The target was the MmcQ/YjbR family DNA-binding protein from Paracoccus.

Target sequence: MTPPLKQDLVSAKRDWHFHSMSRELVNDLCARQPGAAWSDPWGEGHDCWKVGGKIFALIGAASETVSVKTASPEMAELLIQTGVAERAKYLHRSWVAVPLDSAPDELLHRIRASYKLIRDKLPKRLRDGLELS

Starting nanobody, numbered sequentially along the chain: QVQLQESGGGLVQPGGSLRLSCAASGRIINVYSASWFRQAPGKEREFVAVALVRSGSTFYADSVQGRFTVSRDDAKNTVYLQMNSLKPEDTAVYYCAILLIRPDRRTQNYWGQGTQVTVSA

Co-folded model of the target and the binder:
């Protein structure tokens, strides 16, 4: 895979690296959540982030989005209608798929919101062992 | 165990510059990222900047983009934050953090004690 031109070689390489770098950033933001644990449950290159055994963020193997939970199907629809996120296929209607190249503050906000929703439904025993972010 | 020590904070006038340093010591392996966060009184700790180890890429909060630069010196196990064009709203305690992902896939997030930055006329 060779960039096609003389002066734009750096630009083409930088674009490819931005997509790859965006996944690395999102994984960093997920990993920082208290008690976060990484897995690849299907062995196909997914990044699956859990707290207390429950998924709060998921990046598909070839995906350019991170799937996160929202407070309701209505909130998810609002985020999709405003262009912040896309429909998260194969997940409950309260989930959305946020582009990996979204602004870091937006990514952190969405990840924190999903984490909190999942954490708050864990058994008290598990919640008591977690640091607050 | 990893220990982090920040330095370089202080009082500066608007428009001024500061360079924060964060020296890491101990067994530093499997580093995923080095980052800076900040916390103003009564506010949540917020993201400022991150340097990702594998790619070498850096990312910044929108509020500091173009003014702050994060960098690493791996030989010295030190991460830096160069802060230019400082504004009163940059006033906060600045924390460095090192994220390690262990071989057992558990994460370890180490924090420094923080260094105060005050931007005031």
């Amino acid at each position: 895979m060779t960039p096609p031109l003389k002066q734009d070689l750096v630009s083409a390489k930088r674009d490819w690296h931005f997509h790859s770098m965006s996944r690395e950033l999102v994984n960093d933001l997920c990993a920082r959540q208290p008690g976060a644990a990484w897995s690849d449950p299907w062995g196909e290159g997914h990044d699956c982030w859990k707290v207390g055994g429950k998924i709060f963020a998921l990046i598909g193997a070839a995906s350019e989005t991170v799937s996160v939970k929202t407070a309701s199907p209505e909130m998810a629809e609002l985020l999709i209608q405003t262009g912040v996120a896309e429909r998260a296929k194969y997940l409950h209607r309260s989930w959305v798929a946020v582009p990996l190249d979204s602004a870091p503050d937006e990514l952190l906000h969405r990840i924190r919101a999903s984490y909190k929703l999942i954490r708050d439904k864990l058994p008290k025993r598990l919640r008591d062992g977690l640091e607050l972010s | 165990q990893v220990q982090l020590q920040e330095s370089g904070g202080g009082l500066v006038q608007p428009g001024g510059s500061l360079r924060l340093s964060c020296a890491a010591s101990g067994r530093i392996i499997n580093v995923y990222s080095a980052s800076w966060f900040r916390q103003a009184p009564g506010k949540e700790r917020e993201f400022v900047a991150v340097a990702l180890v594998r790619s070498g890429s850096t990312f910044y909060a929108d509020s500091v983009q173009g003014r702050f630069t994060v960098s690493r010196d791996d030989a010295k196990n030190t991460v830096y934050l160069q802060m230019n064009s400082l504004k009163p709203e940059d006033t906060a305690v600045y924390y460095c953090a090192i994220l390690l992902i262990r071989p057992d896939r558990r994460t370890q997030n180490y924090w420094g004690q923080g260094t105060q930055v005050t931007v005031s006329a």

All structures and binding outcomes described here were computed rather than measured.

The first design made the replacement S33F in the binder's CDR1, where serine hydrogen-bonded to target D28 and R32. Predicted binding was greatly reduced, and the starting nanobody remained the reference, the best design so far. The variant could not be placed reliably on the target. Phenylalanine has no hydroxyl and was probably too bulky for this polar site.

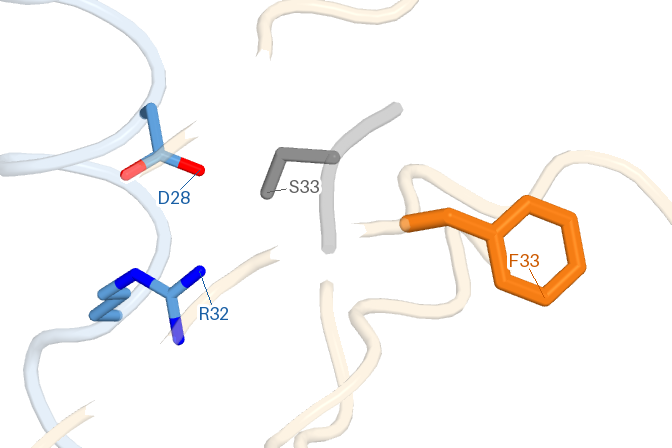
S33F is overlaid on the earlier pose, with the old side chain in gray, the new one in orange and target D28 and R32 in blue. Each close-up shows one of several predicted models, with close polar atoms joined by dashes; some don't hold up in repeat predictions, and the text doesn't count them.

The next design combined F59W in CDR2 with N109Y in CDR3. F59 rested against target M21, L25 and P104, while N109 hydrogen-bonded to target R32. The pair sharply reduced predicted binding and gave no dependable model of the complex. Either larger side chain could have crowded its site, but their effects could not be separated.

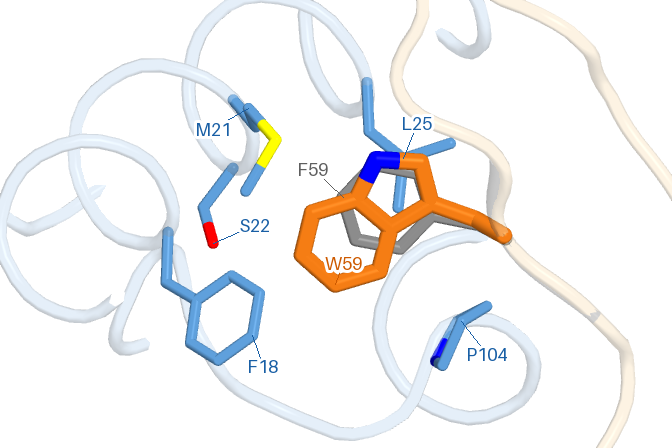
F59W is superimposed on the earlier pose near target M21, L25 and P104.

N109D changed only the asparagine that hydrogen-bonded to target R32. Predicted binding improved, and this design became the reference. The aspartate lay against R32 and formed a salt bridge with it. In this setting, adding a complementary charge without adding bulk probably helped.

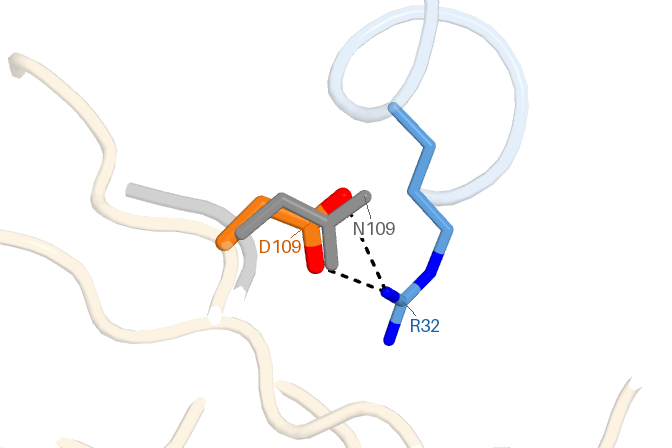
N109D appears beside target R32, with the old binder laid onto the new pose.

Y32A in CDR1 was paired with R105L in CDR3. In the reference, Y32 touched target W16, E24 and D28 and hydrogen-bonded to the E24 backbone, while R105 lay against target W38. Predicted binding was reduced. A32 only grazed D28, L105 found no consistent partner, and the binder moved, taking its D62 away from target D105. Losing the tyrosine's broad contact was a plausible cause, although the arginine may also have mattered.

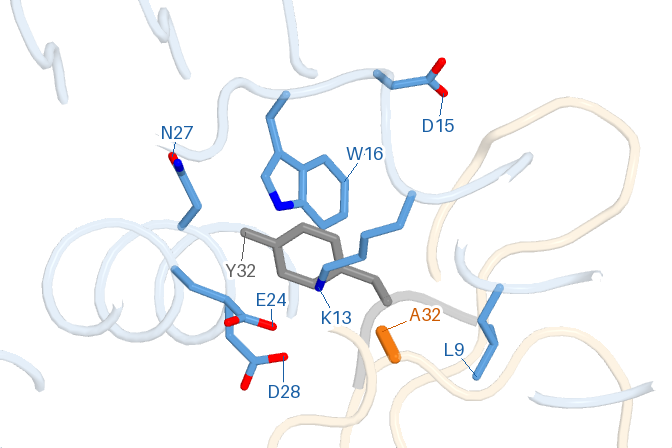
Y32A is shown among target residues including W16, E24, N27 and D28.

R54K exchanged one positive side chain for another in CDR2. The arginine touched target F18 and used its backbone to hydrogen-bond to target E24. Predicted binding was essentially unchanged, so the reference was kept. Lysine lost the F18 contact but preserved the backbone bond, suggesting that the arginine side chain contributed little that lysine could not.

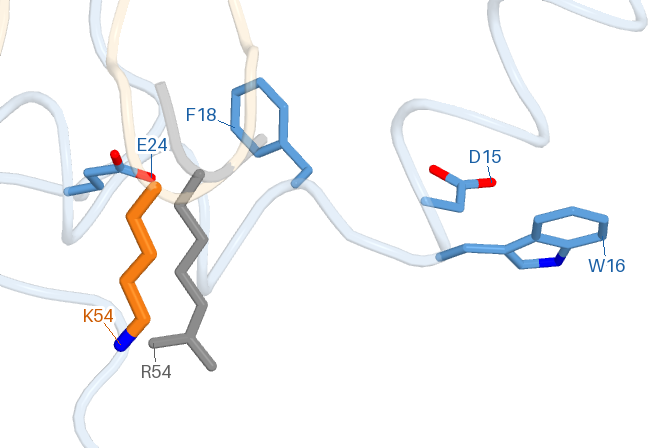
R54K is shown with target D15, W16, F18 and E24.

S57A in CDR2 came together with T107W in CDR3. S57 contacted target M21, and T107 contacted target W16. This design improved predicted binding and became the reference, carrying both replacements forward with D109. A57 still met M21, while W107 reached target N27, A31, W38 and W49. As the binder repositioned, its V53 gained a backbone hydrogen bond to target E24 and its S55 met M21. Binder L52 lost its contact with target D28, and D109 kept only its salt bridge to R32. Alanine may have suited the nonpolar methionine, or tryptophan the aromatic patch, but this design alone could not distinguish the two.

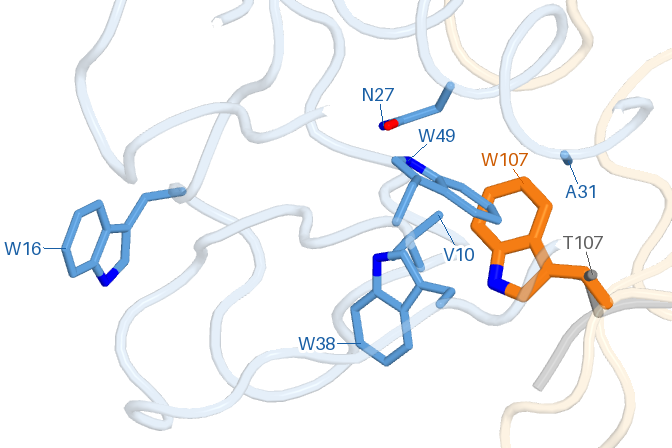
T107W is shown with target W16, N27, A31, W38 and W49.

W107T then restored threonine in place of the ring that touched target N27, A31, W38 and W49, leaving A57 intact. Predicted binding stayed about the same, and the reference retained W107. The binder shifted, T107 returned to target W16, and the backbone bond from binder V53 disappeared. The tryptophan's wider contact therefore seemed dispensable, which pointed to S57A as the likelier source of the preceding gain.

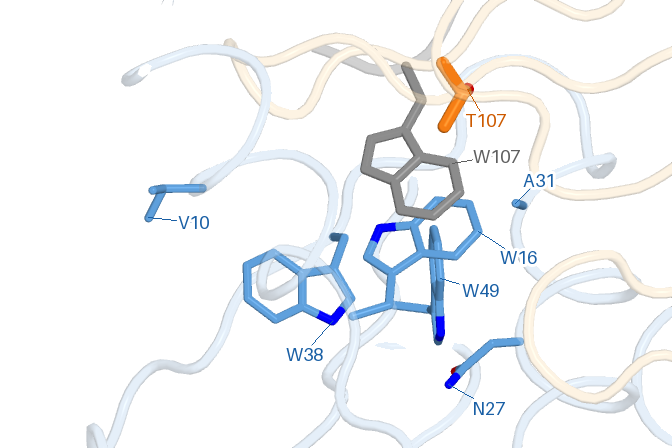
W107T is viewed against target W16, N27, A31, W38 and W49.

Another design joined S33A with F59L. S33 hydrogen-bonded to target D28 and R32, and F59 sat against target L25 and P104. A large reduction in predicted binding followed. A33 touched D28 but made neither hydrogen bond, and L59 reached L25 but not P104. New interactions elsewhere, including a salt bridge from binder E44 to target K116, did not compensate. The missing hydroxyl, the smaller hydrophobic surface or both could have been responsible.

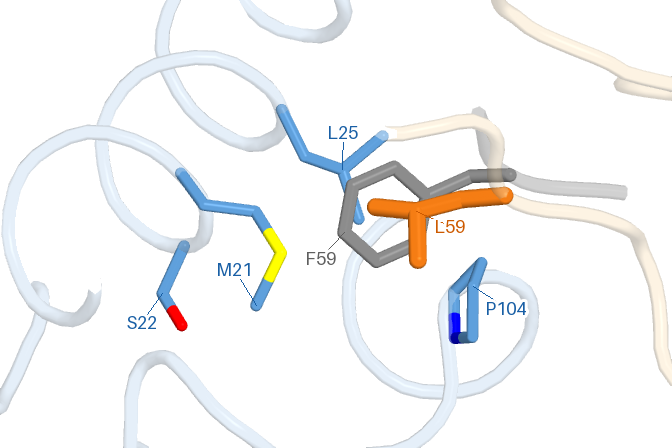
F59L is shown beside target M21, S22, L25 and P104.

R54K was tried again on the updated reference, where R54 contacted target E24 through a backbone hydrogen bond. Once more, predicted binding was effectively unchanged, and arginine stayed. K54 made the same bond, and binder D109 regained close contact with target R32. An interaction made by the main chain would be expected to tolerate such a conservative replacement.

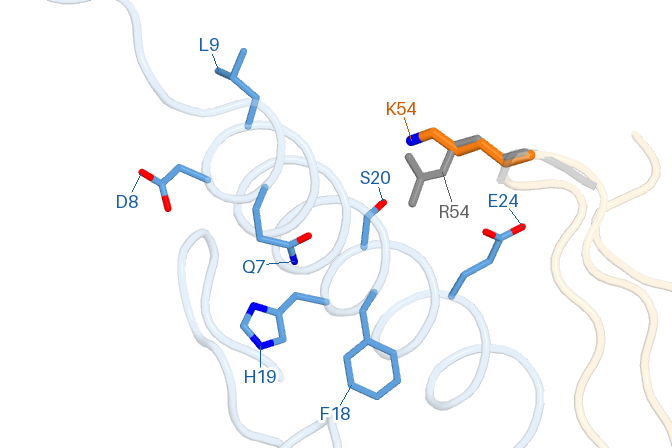
R54K appears among target residues including F18, H19, S20 and E24.

S33V and R105N replaced the serine bonded to target D28 and R32 and the arginine lying against target W38. Together they reduced predicted binding severely, and no trustworthy bound arrangement emerged. Valine's branched, nonpolar side chain cannot reproduce serine's hydrogen bonds. That fitted the other losses involving position 33, although a contribution from R105N could not be excluded.

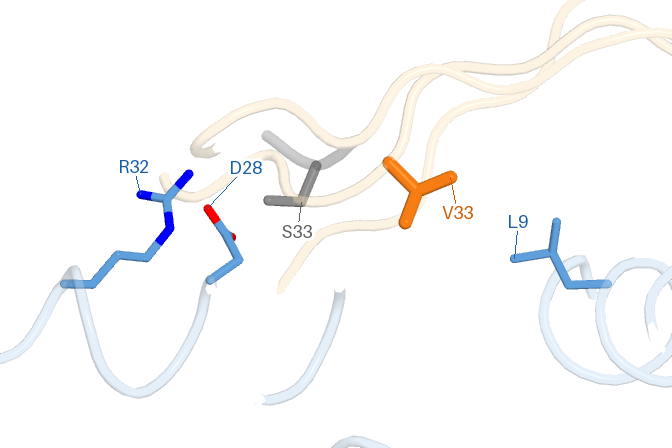
S33V is shown with target L9, D28 and R32.

Y32M was combined with L52Y in CDR2. Y32 lay along target E24, N27 and D28 and hydrogen-bonded to the E24 backbone, while L52 touched target E24 and L25. Predicted binding was greatly reduced, with the binder's placement left uncertain. Both replacements faced the same target helix, so removing a hydrogen bond at one position and adding bulk at the other may have disturbed a shared fit.

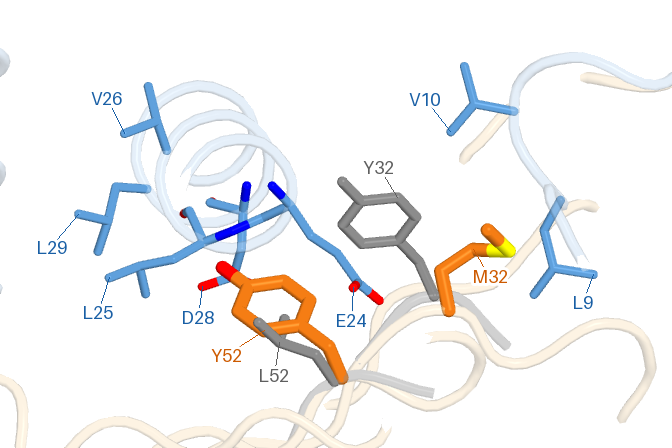
L52Y and Y32M are overlaid on the earlier pose near target E24, L25 and D28.

L52Y was then made alone, replacing the leucine beside target E24 and L25. It was enough to reduce predicted binding by a wide margin. Tyrosine kept those contacts and added a hydrogen bond to target D28. However, binder V53 and R54 lost their backbone bonds to E24, and S55 lost contact with target M21. The larger ring apparently gained its own interaction at the expense of the neighboring loop's fit.

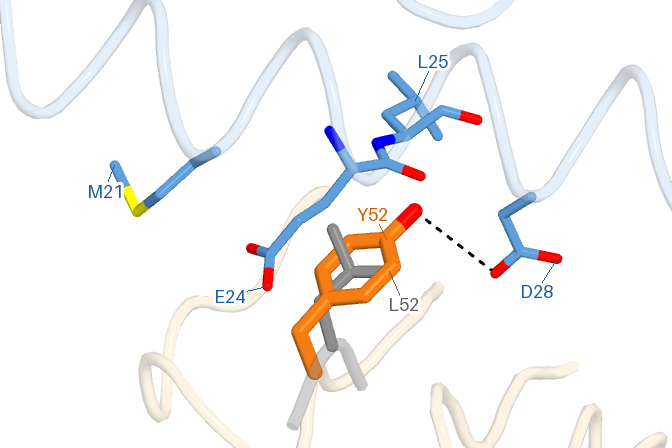
L52Y is shown with target M21, E24, L25 and D28.

L52E put an acidic side chain in place of the same leucine, next to target E24 and L25. Here too, predicted binding was strongly reduced. The glutamate sat close to the negative charges of target E24 and D28 and no longer touched L25. The binder moved, again losing the backbone bonds from V53 and R54. Charge repulsion probably compounded the loss of a compact hydrophobic contact.

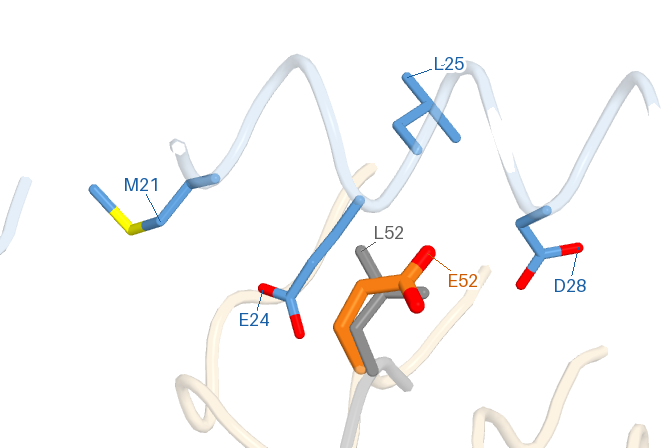
L52E is shown with target M21, E24, L25 and D28.

F59Y was paired with L99E in CDR3. F59 contacted target L25 and P104, and L99 rested against target D28 and A31. Predicted binding was heavily reduced, and the complex could not be modelled with confidence. A carboxylate near D28 may have been repelled, and a hydroxyl may have suited the nonpolar patch poorly, but neither replacement was tested alone.

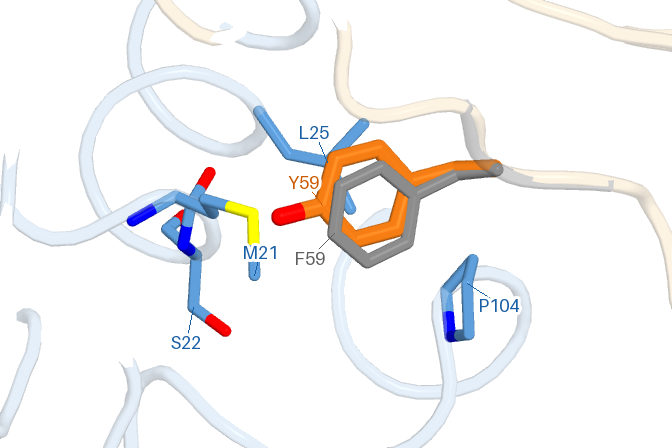
F59Y is laid onto the earlier pose beside target M21, S22, L25 and P104.

I98Y and D109N both altered CDR3. I98 made only glancing contact with target R32, whereas D109 formed a salt bridge with it. Predicted binding improved, and both replacements entered the reference. N109 hydrogen-bonded to R32 and lay against it, while Y98 had no persistent target contact. Binder R45 gained a backbone hydrogen bond to target R112, and V53 lost its bond to target E24. These contacts did not clearly explain the gain. Because aspartate had earlier outperformed asparagine, Y98 may have helped indirectly by shaping the loop, or the preference at 109 may have depended on its surroundings.

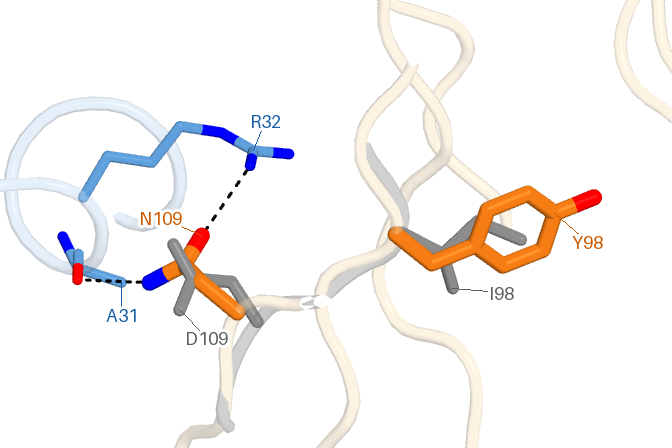
D109N and I98Y are shown with target A31 and R32.

N109H replaced the asparagine that both touched and hydrogen-bonded to target R32. Predicted binding was reduced, and the reference kept N109. Histidine stayed against R32 but made no hydrogen bond, suggesting that the position needed a well-placed polar partner for the arginine.

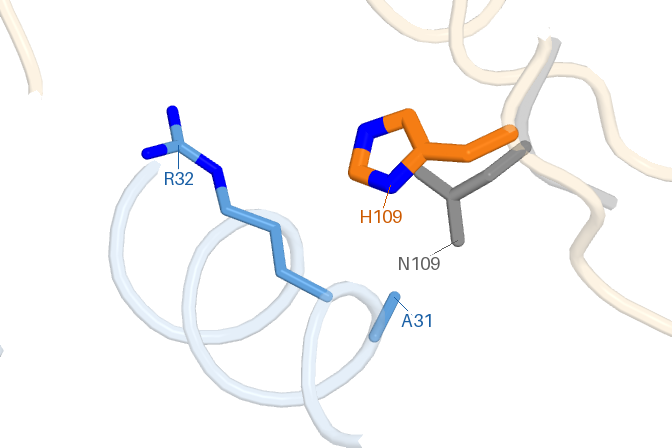
N109H is shown beside target A31 and R32.

The best design overall carried S57A, I98Y and T107W, with position 109 back at its original asparagine. Its predicted binding was greatly improved over the start, and its interface was modelled with confidence.

Final sequence: QVQLQESGGGLVQPGGSLRLSCAASGRIINVYSASWFRQAPGKEREFVAVALVRSGATFYADSVQGRFTVSRDDAKNTVYLQMNSLKPEDTAVYYCAYLLIRPDRRWQNYWGQGTQVTVSA

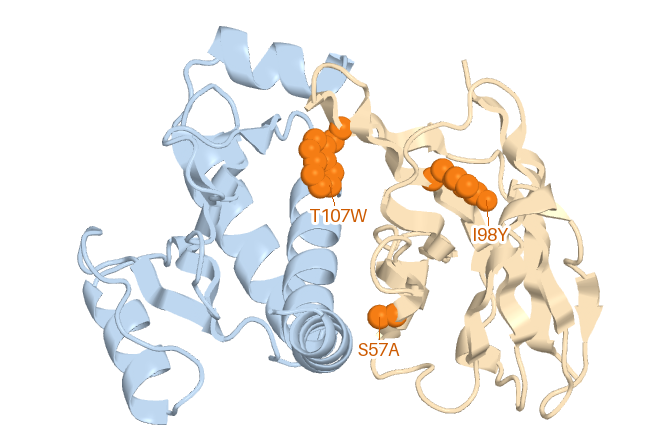
The whole final complex shows the target in pale blue and the binder in pale orange, with side chains that differ from the start as orange spheres.

The predictions favored a binder fitted closely to the target helix bearing E24, L25, D28 and R32. Small polar side chains served R32: binder S33, the untested S35, and asparagine or aspartate at 109. Leucine at binder position 52 appeared to let CDR2 keep its backbone bonding to target E24. Binder Y32, F59 and L99 supplied aromatic and hydrophobic contact, although each was replaced only in pairs. Alanine seemed preferable at 57, beside target M21, and Y98 belonged to the best design without an evident contact role. Position 54 accepted arginine or lysine, and 107 accepted threonine or tryptophan. The predictions argued against nonpolar replacements at 33, rings at 52 or 109, and an acidic side chain facing target E24 and D28.